Student: The target is a putative transcriptional regulator from Thermosipho.

Target sequence: MYEILKIISSPQLFEVLNFLRNNPNKNPSSIARALGFHTFTVQRYLEVLERFGIVKAKVEKKVGRPSKKYTYVGGNITIDFDDILSMFDLKNKKVREKKKSLRYSYDLKGEKINGVVDIERITKLSDMEGKVLFLIPPFDSEGIQVEKIIEKVKFSEFDILSSLKKLISLEIIEVVE

Starting minibinder sequence: MKLTETQLELLKIVLRREGKLSEEEKISDKELERAFEEILNSPKNYVKIKVLGKEIEIIFEKN

A model of the two together, with the target as the first chain:
């Protein structure tokens, strides 16, 4: 949810969508070239829009390298403001590792966790999620103040709180009383 | 080998988490330096290290 909210404020996103509405089955670089946008920006929009079902991707292999082509399919997104705002309640709370069984794969140079293994379930983390989780103390500890994480990690407060809420929903971390 | 303060803190966090160590269990600088050398010298993407009498496995990315 947060990722889609972050990009829908950009008029460029809607230009990409309208272009695809009129020109289906296009890859990010051809869209970017047609609109005068950076390919990375278009690619980021399309990845988020695909996750929310607004566009569909089809992988085409032409010379042994896959290429993703996108088509606009429409749809709706529901925004629950109470759910979004509930992440701010985390600021005055502590968090800790939820389960003793959690194992981690580390990127020591990047000072982050790359992935979490819970028995047979494997979860890959974004760079931000991995940097946030790296600061979180073990199961049954007193936990860490969320405000302390916000001070240490060089991301926006909203991004950090959103990452924490996701980690809670995945049962990787928990709020301490 | 000498570790920076940042490297020491990171390794303490990793060893406490993977070893499920309590706050009262302190890891000496000598144990931290030995653990770091074992990580650097491991030919694999994991290492098993004995710290405070516990065997701790660390999985990490080599490249």
């Amino acid at each position: 949810m947060y990722e889609i909210l972050k990009i829908i404020s950009s008029p460029q996103l809607f230009e990409v969508l309208n272009f695809l509405r009129n020109n289906p089955n296009k890859n990010p670089s051809s869209i970017a070239r047609a609109l005068g946008f950076h390919t990375f920006t278009v690619q980021r929009y399309l990845e988020v829009l695909e996750r929310f079902g607004i566009v569909k991707a089809k992988v085409e292999k032409k010379v042994g390298r896959p290429s993703k082509k996108y088509t606009y399919v429409g749809g709706n997104i529901t925004i629950d403001f109470d759910d979004i705002l509930s992440m701010f309640d985390l600021k005055n709370k502590k968090v800790r590792e939820k389960k003793k069984s959690l194992r981690y794969s580390y990127d020591l140079k990047g000072e982050k966790i790359n992935g979490v293994v819970d028995i047979e379930r494997i979860t890959k983390l974004s760079d931000m999620e991995g940097k946030v989780l790296f600061l979180i103390p073990p199961f049954d500890s007193e936990g860490i103040q969320v405000e302390k994480i916000i001070e240490k990690v060089k991301f926006s407060e909203f991004d950090i709180l959103s990452s924490l809420k996701k980690l809670i929903s995945l049962e990787i971390i928990e709020v301490v009383e | 080998m000498k570790l920076t303060e940042t490297q020491l803190e990171l390794l303490k966090i990793v060893l406490r988490r993977e070893g499920k160590l309590s706050e009262e269990e302190k890891i000496s600088d000598k144990e931290l330096e030995r653990a770091f050398e074992e990580i650097l010298n491991s030919p694999k993407n994991y290492v098993k290290i004995k710290v405070l009498g516990k065997e701790i496995e660390i999985i990490f990315e080599k490249n």

Tutor: All structures and binding effects here come from computation rather than measurement.

Student: Is p.Arg17Asp with p.Glu57Asp likely to make the binder stickier toward the target?

Tutor: No, it is predicted to be less sticky. In the template, meaning the best design so far, Arg17 on helix 1 rests against target Tyr104 and hydrogen-bonds to Tyr106 and the backbone of Phe134 and Ile136. Binder Glu57, on strand 2, forms a salt bridge with target Arg103. Reversing one charge and shortening the other side chain may disrupt both sites, though the variant cannot be placed reliably.

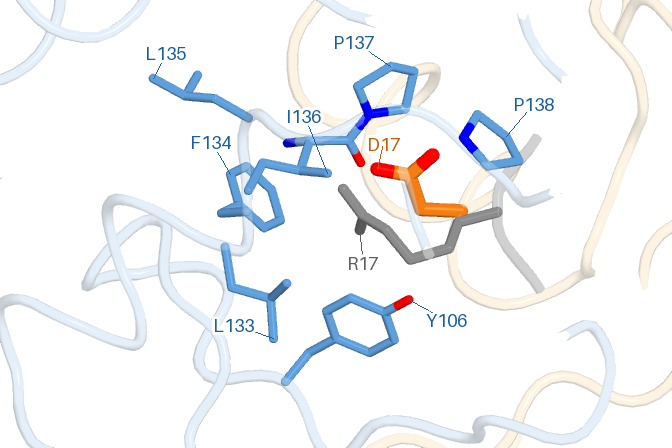
p.Arg17Asp overlaid on the template's pose, with the old side chain gray, the new orange, and target residues including Tyr106, Phe134 and Ile136 blue. Here and below, any dashes link polar atoms that lie close in one sampled model; some don't hold up in repeat predictions, and the text doesn't count them.

Student: Does the binder attach better after p.Val14Phe and p.Glu57Asn?

Tutor: No, it is expected to attach less well, and its placement is uncertain. Val14 on helix 1 fits against target Tyr106 and Phe134, where another ring may be too bulky. Neutral asparagine also cannot keep the salt bridge to target Arg103.

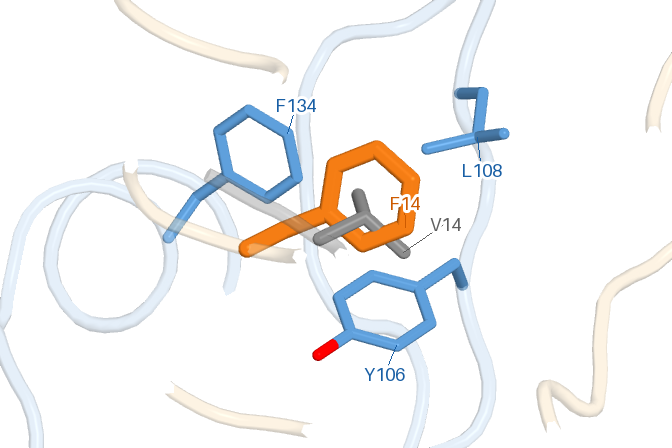
p.Val14Phe beside target Tyr106, Leu108 and Phe134.

Student: Could p.Ile39Tyr with p.Ile59Glu give a tighter hold?

Tutor: No, the predicted hold is looser. Ile39 on helix 2 touches target Leu108, while Ile59 on strand 2 lies against target Ser105 and pairs backbones with Tyr106. Larger or charged replacements may fit poorly, but no dependable complex emerges to show which matters.

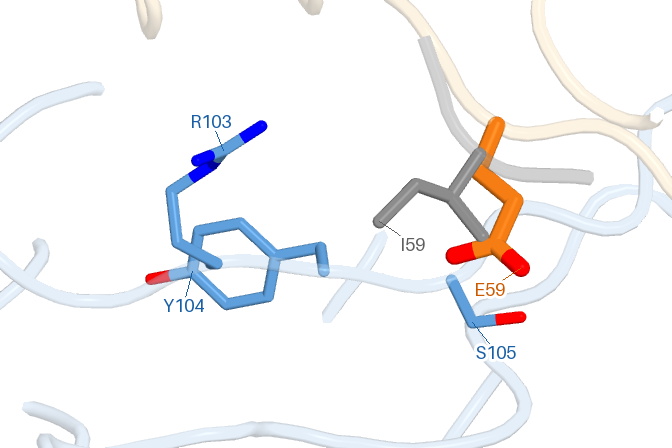
p.Ile59Glu beside target Arg103, Tyr104 and Ser105.

Student: How does p.Arg17Met alone affect the bound state?

Tutor: The modelled bound state is destabilised, with no clear arrangement. Methionine is long and flexible but lacks arginine's charge and hydrogen-bond donors, suggesting that reach alone is insufficient here.

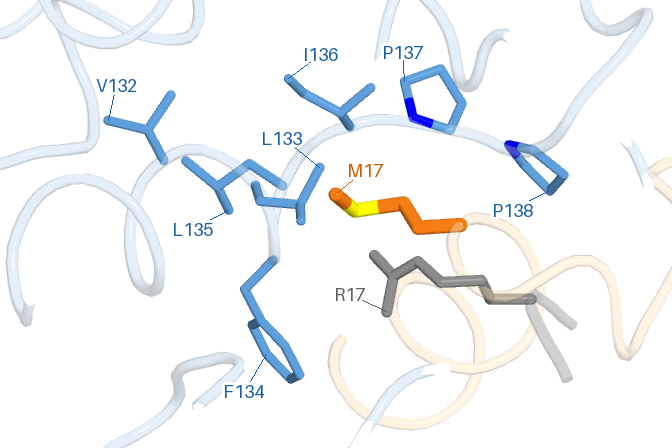
p.Arg17Met overlaid on the template's pose, near target Phe134, Ile136 and Pro138.

Student: Is p.Arg17Phe likely to make the binder stickier?

Tutor: No, the prediction is less sticky, without a trustworthy pose. A ring might seem suited to target Tyr104 and Tyr106, but it cannot donate hydrogen bonds to the target's backbone oxygens, which probably matters more.

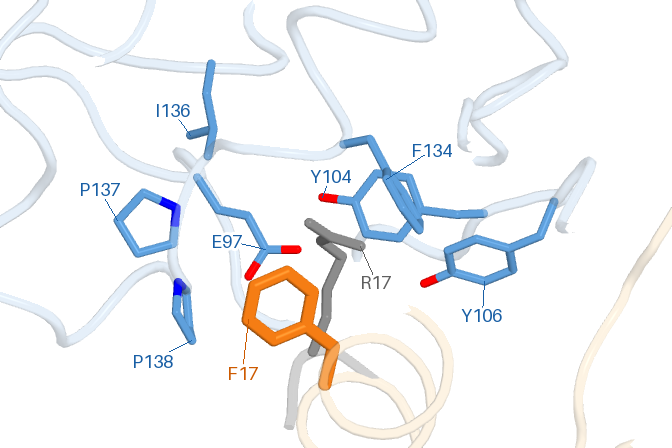
p.Arg17Phe among target Glu97, Tyr104, Tyr106 and Phe134.

Student: After p.Ile59Gly, does the binder attach better than before?

Tutor: No, computed attachment is poorer, and the docking is unresolved. Glycine removes the side chain that meets target Ser105, and its flexibility may loosen the strand that pairs with target Tyr106.

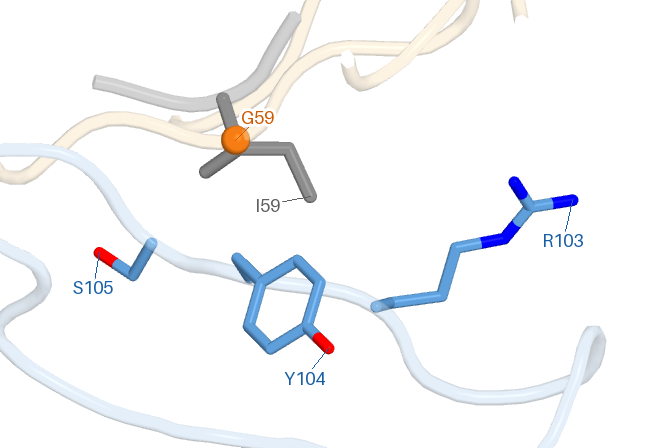
p.Ile59Gly alongside target Arg103, Tyr104 and Ser105.

Student: Could p.Arg17Glu with p.Phe60Ala tighten the hold?

Tutor: No, a looser hold is predicted, with no reliable geometry. Glutamate would bring negative charge toward the target backbone oxygens that arginine bonds to. Binder Phe60, in the loop after strand 2, only grazes target Tyr106, though its loss may contribute too.

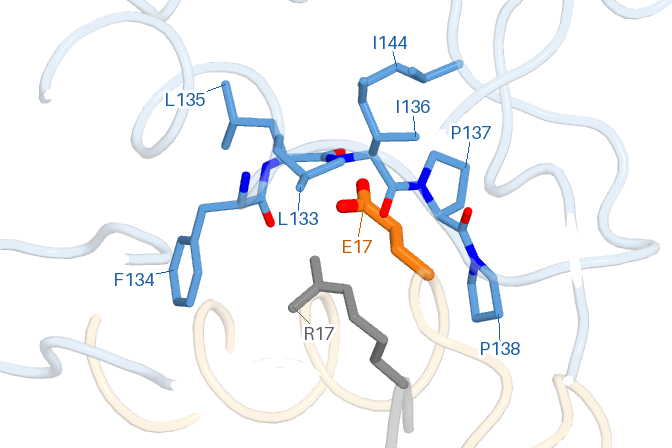
p.Arg17Glu overlaid on the template's pose, near target Phe134, Ile136 and Pro137.

Student: How would you characterise the impact of p.Leu10Val and p.Glu61Val on the bound state?

Tutor: It is predicted to be greatly stabilised, and this variant becomes the template. Val10 on helix 1 keeps leucine's contacts with target Glu111 and Phe134. In the final loop, Val61 retains the backbone bond to target Tyr106 and trades a hydrogen bond with Asn114 for packing against Asp107 and Asn114. Removing an acid near target Asp107 may relieve repulsion, but neither substitution is isolated.

Elsewhere, binder Ile13 and Ile59 reach target Phe134 and Val117 respectively, and binder Arg17 exchanges its bond to target Tyr106 for a salt bridge with Glu97.

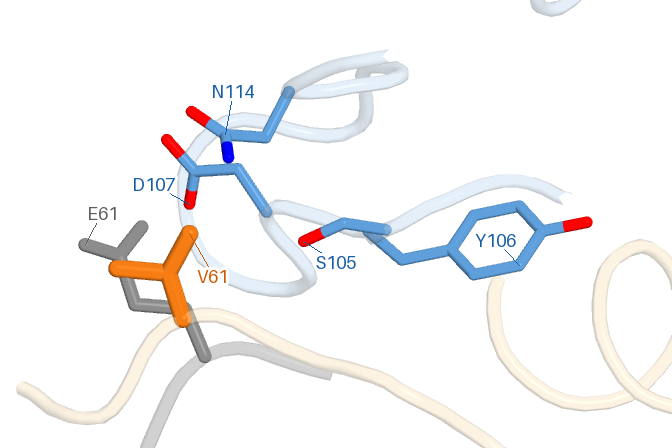
p.Glu61Val beside target Tyr106, Asp107 and Asn114.

Student: Are p.Val14Arg and p.Glu57Gln likely to make this template stickier?

Tutor: No, it is expected to be far less sticky, and no convincing pose appears. Arginine puts a long, charged group where valine nestles against target Tyr106 and Phe134, while glutamine gives up the charge that complements target Arg103. Either could be costly.

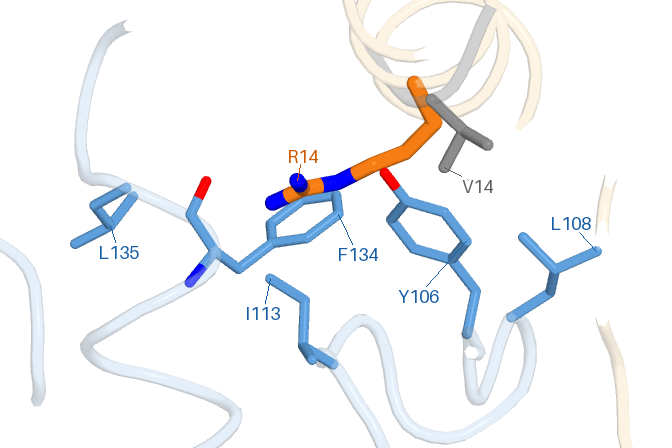
p.Val14Arg overlaid on the template's pose, near target Tyr106, Leu108 and Phe134.

Student: Does the binder attach better after p.Phe36Tyr?

Tutor: Yes, it is predicted to attach better, so Tyr36 joins the template. Neither residue at this helix 2 position touches the target consistently, and binder Asn63 loses contact with target Lys109. The contacts do not explain the gain.

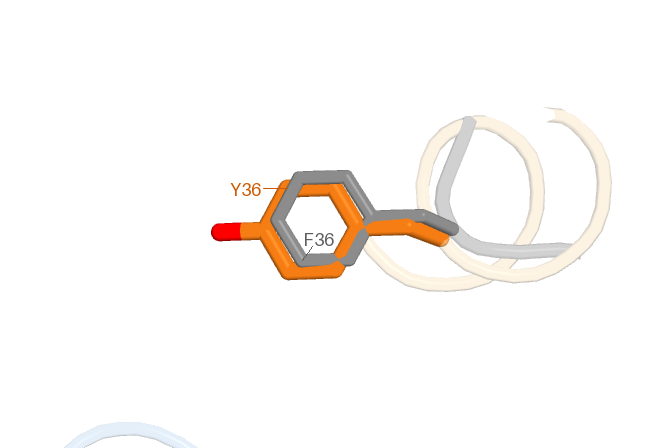
p.Phe36Tyr, with no target residue close enough to draw.

Student: Could p.Phe60Met with p.Val61Met give a tighter hold?

Tutor: No, the modelled hold is looser. Binder Met60 gains packing against target Tyr106 and Leu108, but Met61 keeps only target Asn114, losing Asp107 and the backbone bond to Tyr106. Binder Ile59 also leaves target Val117. Disturbed backbone pairing may outweigh the new contacts.

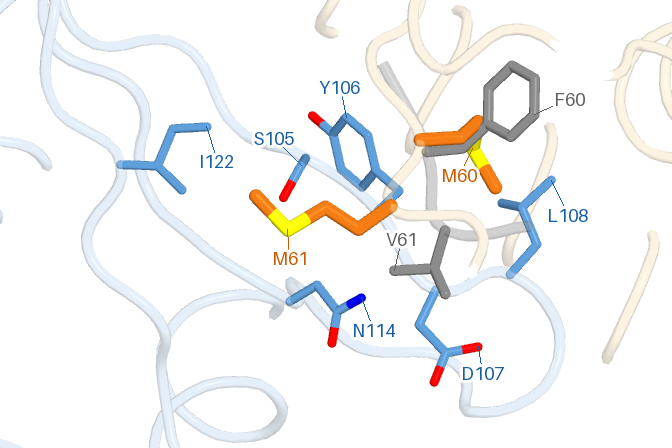
p.Phe60Met and p.Val61Met near target Tyr106, Asp107, Leu108 and Asn114.

Student: What do p.Lys12Arg and p.Lys20Arg do to the bound state?

Tutor: Its computed stability is about the same, so the template stays. Position 12 on helix 1 has no lasting target contact either way. In the following loop, Arg20 forms a salt bridge with target Glu97 and bonds to the backbone of Lys100, while binder Ile59 loses target Val117. Added polar contacts may barely repay the cost of shedding water.

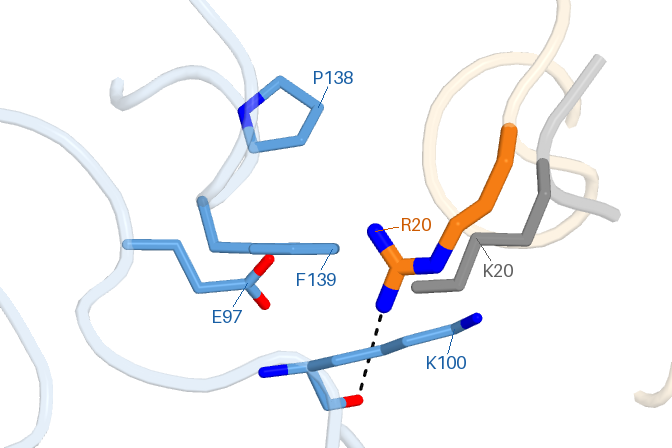
p.Lys20Arg near target Glu97 and Lys100.

Student: Is p.Val61Ala likely to make the binder stickier?

Tutor: No, it is predicted to be less sticky. Alanine preserves the backbone bond to target Tyr106 and the contact with Asn114, but no longer reaches Asp107. This single substitution suggests that valine's branched side chain contributes, through packing or its preference for an extended backbone.

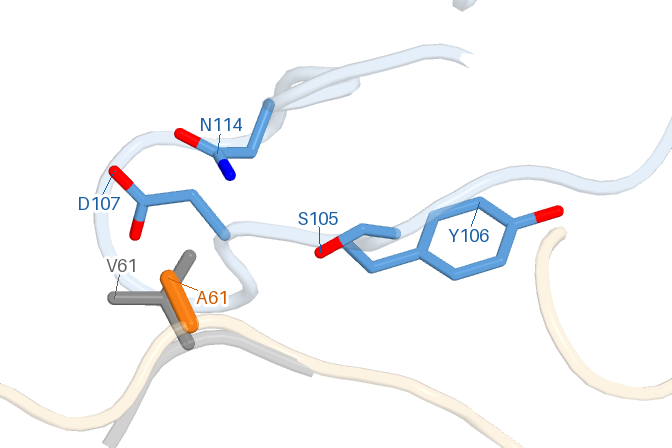
p.Val61Ala beside target Tyr106, Asp107 and Asn114.

Student: With p.Arg17Tyr and p.Val61Asn, does it attach better?

Tutor: No, predicted attachment is far poorer, with no settled placement. In this template, Arg17 touches target Tyr104 and bonds to the Phe134 backbone, a role that rigid, neutral tyrosine may fill badly. Asparagine may also sacrifice valine's fit against target Asp107.

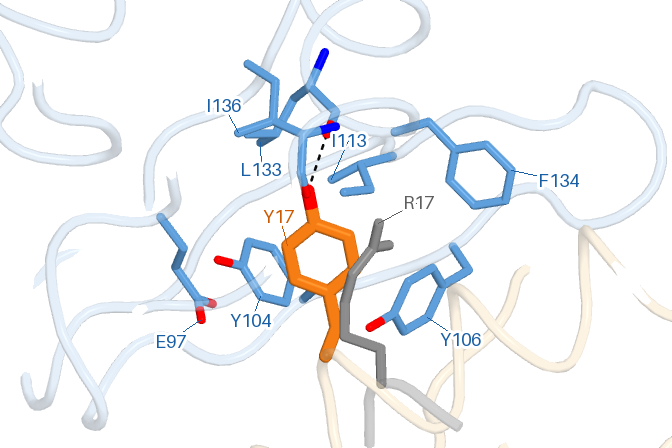
p.Arg17Tyr among target Glu97, Tyr104, Tyr106 and Phe134.

Student: Could p.Arg17Val with p.Val61Ile tighten the hold?

Tutor: No, a much looser hold is expected, and the complex is poorly defined. Valine at binder position 17 has neither the reach nor the donors for the target's Phe134 backbone. Isoleucine at 61 is chemically a milder change, but its effect cannot be separated.

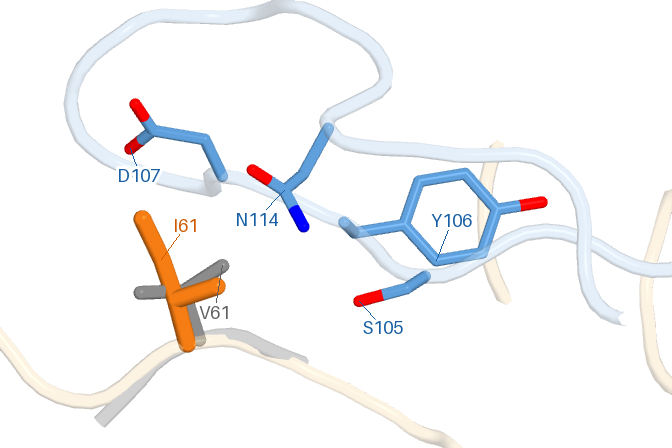
p.Val61Ile beside target Tyr106, Asp107 and Asn114.

Student: How do p.Glu57Tyr and p.Phe60Tyr affect the bound state?

Tutor: It is destabilised in the prediction. Binder Tyr57 keeps a backbone hydrogen bond to target Arg103 but loses the salt bridge, while Tyr60 settles against target Tyr106. The extra aromatic contact apparently fails to compensate for the lost charge pair.

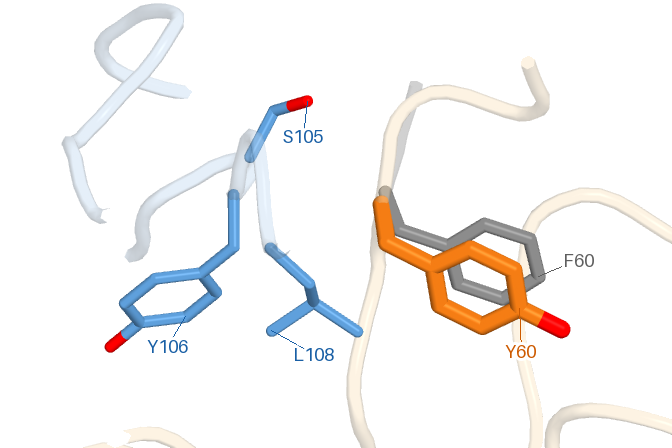
p.Phe60Tyr near target Ser105, Tyr106 and Leu108.

Student: Are p.Val10Arg and p.Arg17Leu likely to make the binder stickier?

Tutor: No, it is modelled as far less sticky. Binder position 10 leaves target Glu111, and its arginine reaches Glu97 and the backbone around Phe134, while binder Leu17 meets target Pro138. The pose shifts: binder Ile13 and Val14 lose target Phe134, and binder Glu18 loses its bond to target Tyr106. Filling that site from another position seems to pull the helix out of register.

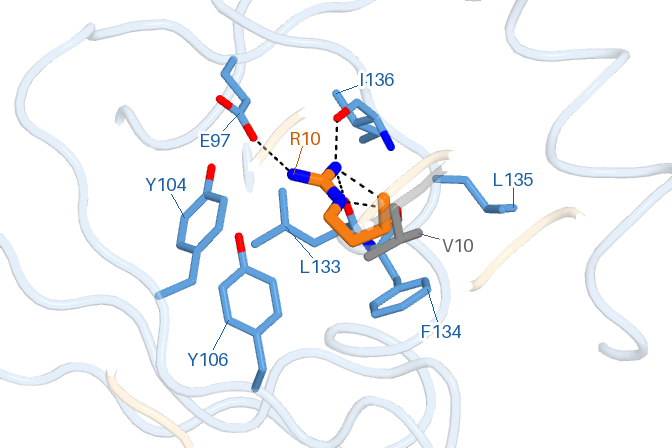
p.Val10Arg near target Glu97, Tyr106 and Phe134, with the template overlaid on the new pose.

Student: Does the binder attach better after p.Arg17Ile and p.Phe60Gly?

Tutor: No, it is expected to attach far less well, with no credible docking. Isoleucine cannot reproduce arginine's hydrogen bond to the target's Phe134 backbone, and glycine may slacken the binder segment that pairs with target Tyr106.

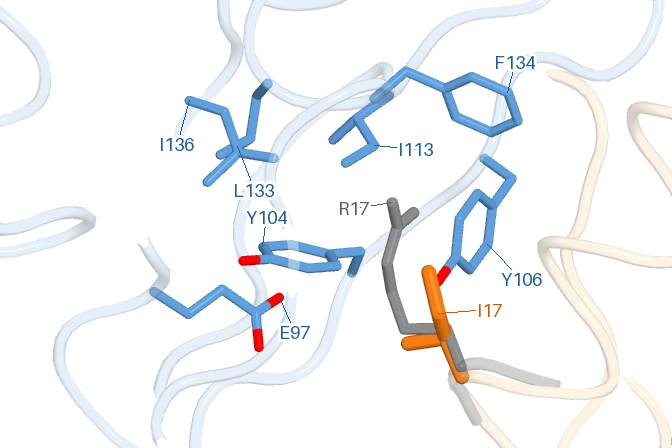
p.Arg17Ile overlaid on the template's pose, near target Tyr104, Tyr106 and Phe134.

Student: Could p.Arg17Lys with p.Lys50Gln give a tighter hold?

Tutor: Yes, the predicted hold is tighter, and both enter the template. Binder Lys17 forms a salt bridge with target Glu97, bonds to the backbone of Ile136 instead of Phe134, and lies against Tyr104, Tyr106, Ile113 and Phe134. Its slim hydrocarbon stem and charged tip seem suited to this mixed pocket. Binder Glu18 and Lys20 gain bonds to the target backbone at Tyr104 and Leu102 respectively, and binder Leu11 meets target Leu108. Position 50 on strand 1 has no persistent target contact before or after, so Lys17 is the likelier cause, although it is not isolated.

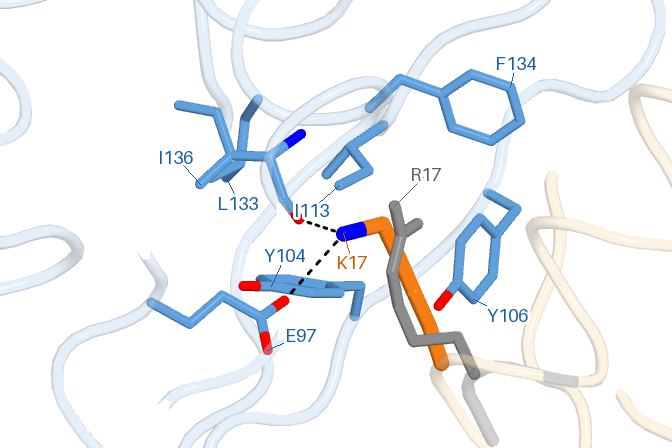
p.Arg17Lys among target Glu97, Tyr104, Tyr106, Ile113, Phe134 and Ile136.

Student: Which design comes out best overall?

Tutor: That last variant, which is predicted to bind far better than the start. It carries p.Leu10Val, p.Arg17Lys, p.Phe36Tyr, p.Lys50Gln and p.Glu61Val.

Final sequence: MKLTETQLEVLKIVLRKEGKLSEEEKISDKELERAYEEILNSPKNYVKIQVLGKEIEIIFVKN

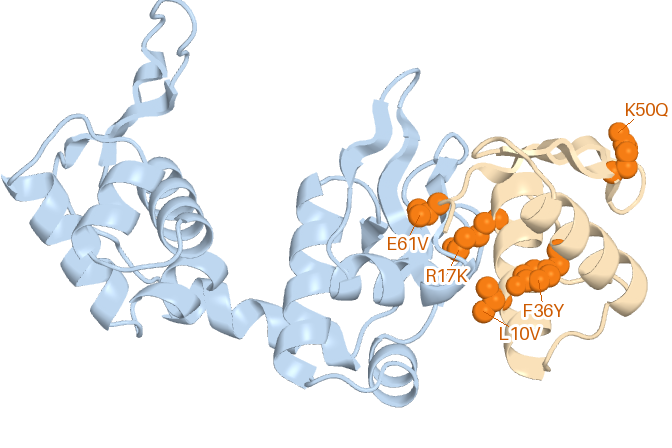
The final complex, with the target pale blue, the binder pale orange and side chains that differ from the start as orange spheres.

Student: What does this target want from a binder?

Tutor: The predictions favor a helix with aliphatic residues at 10, 13 and 14 against target Phe134, and Glu18 bonding to target Tyr106. At binder position 17 they favor a long, positively charged hydrogen-bond donor, lysine in the best design, facing target Glu97 and the backbone around Ile136. Along the binder's second strand and the loop beyond, they favor Glu57 opposite target Arg103, with branched Ile59 and Val61 pairing backbones with target Tyr106. Binder Tyr36 is preferred for reasons that remain unclear.

They argue against neutral or acidic residues at binder position 17, moving that charge to 10, and trimming 59 or 61. Bulky residues at 14 and replacements for Glu57 also look unfavorable, though that evidence comes only from paired substitutions.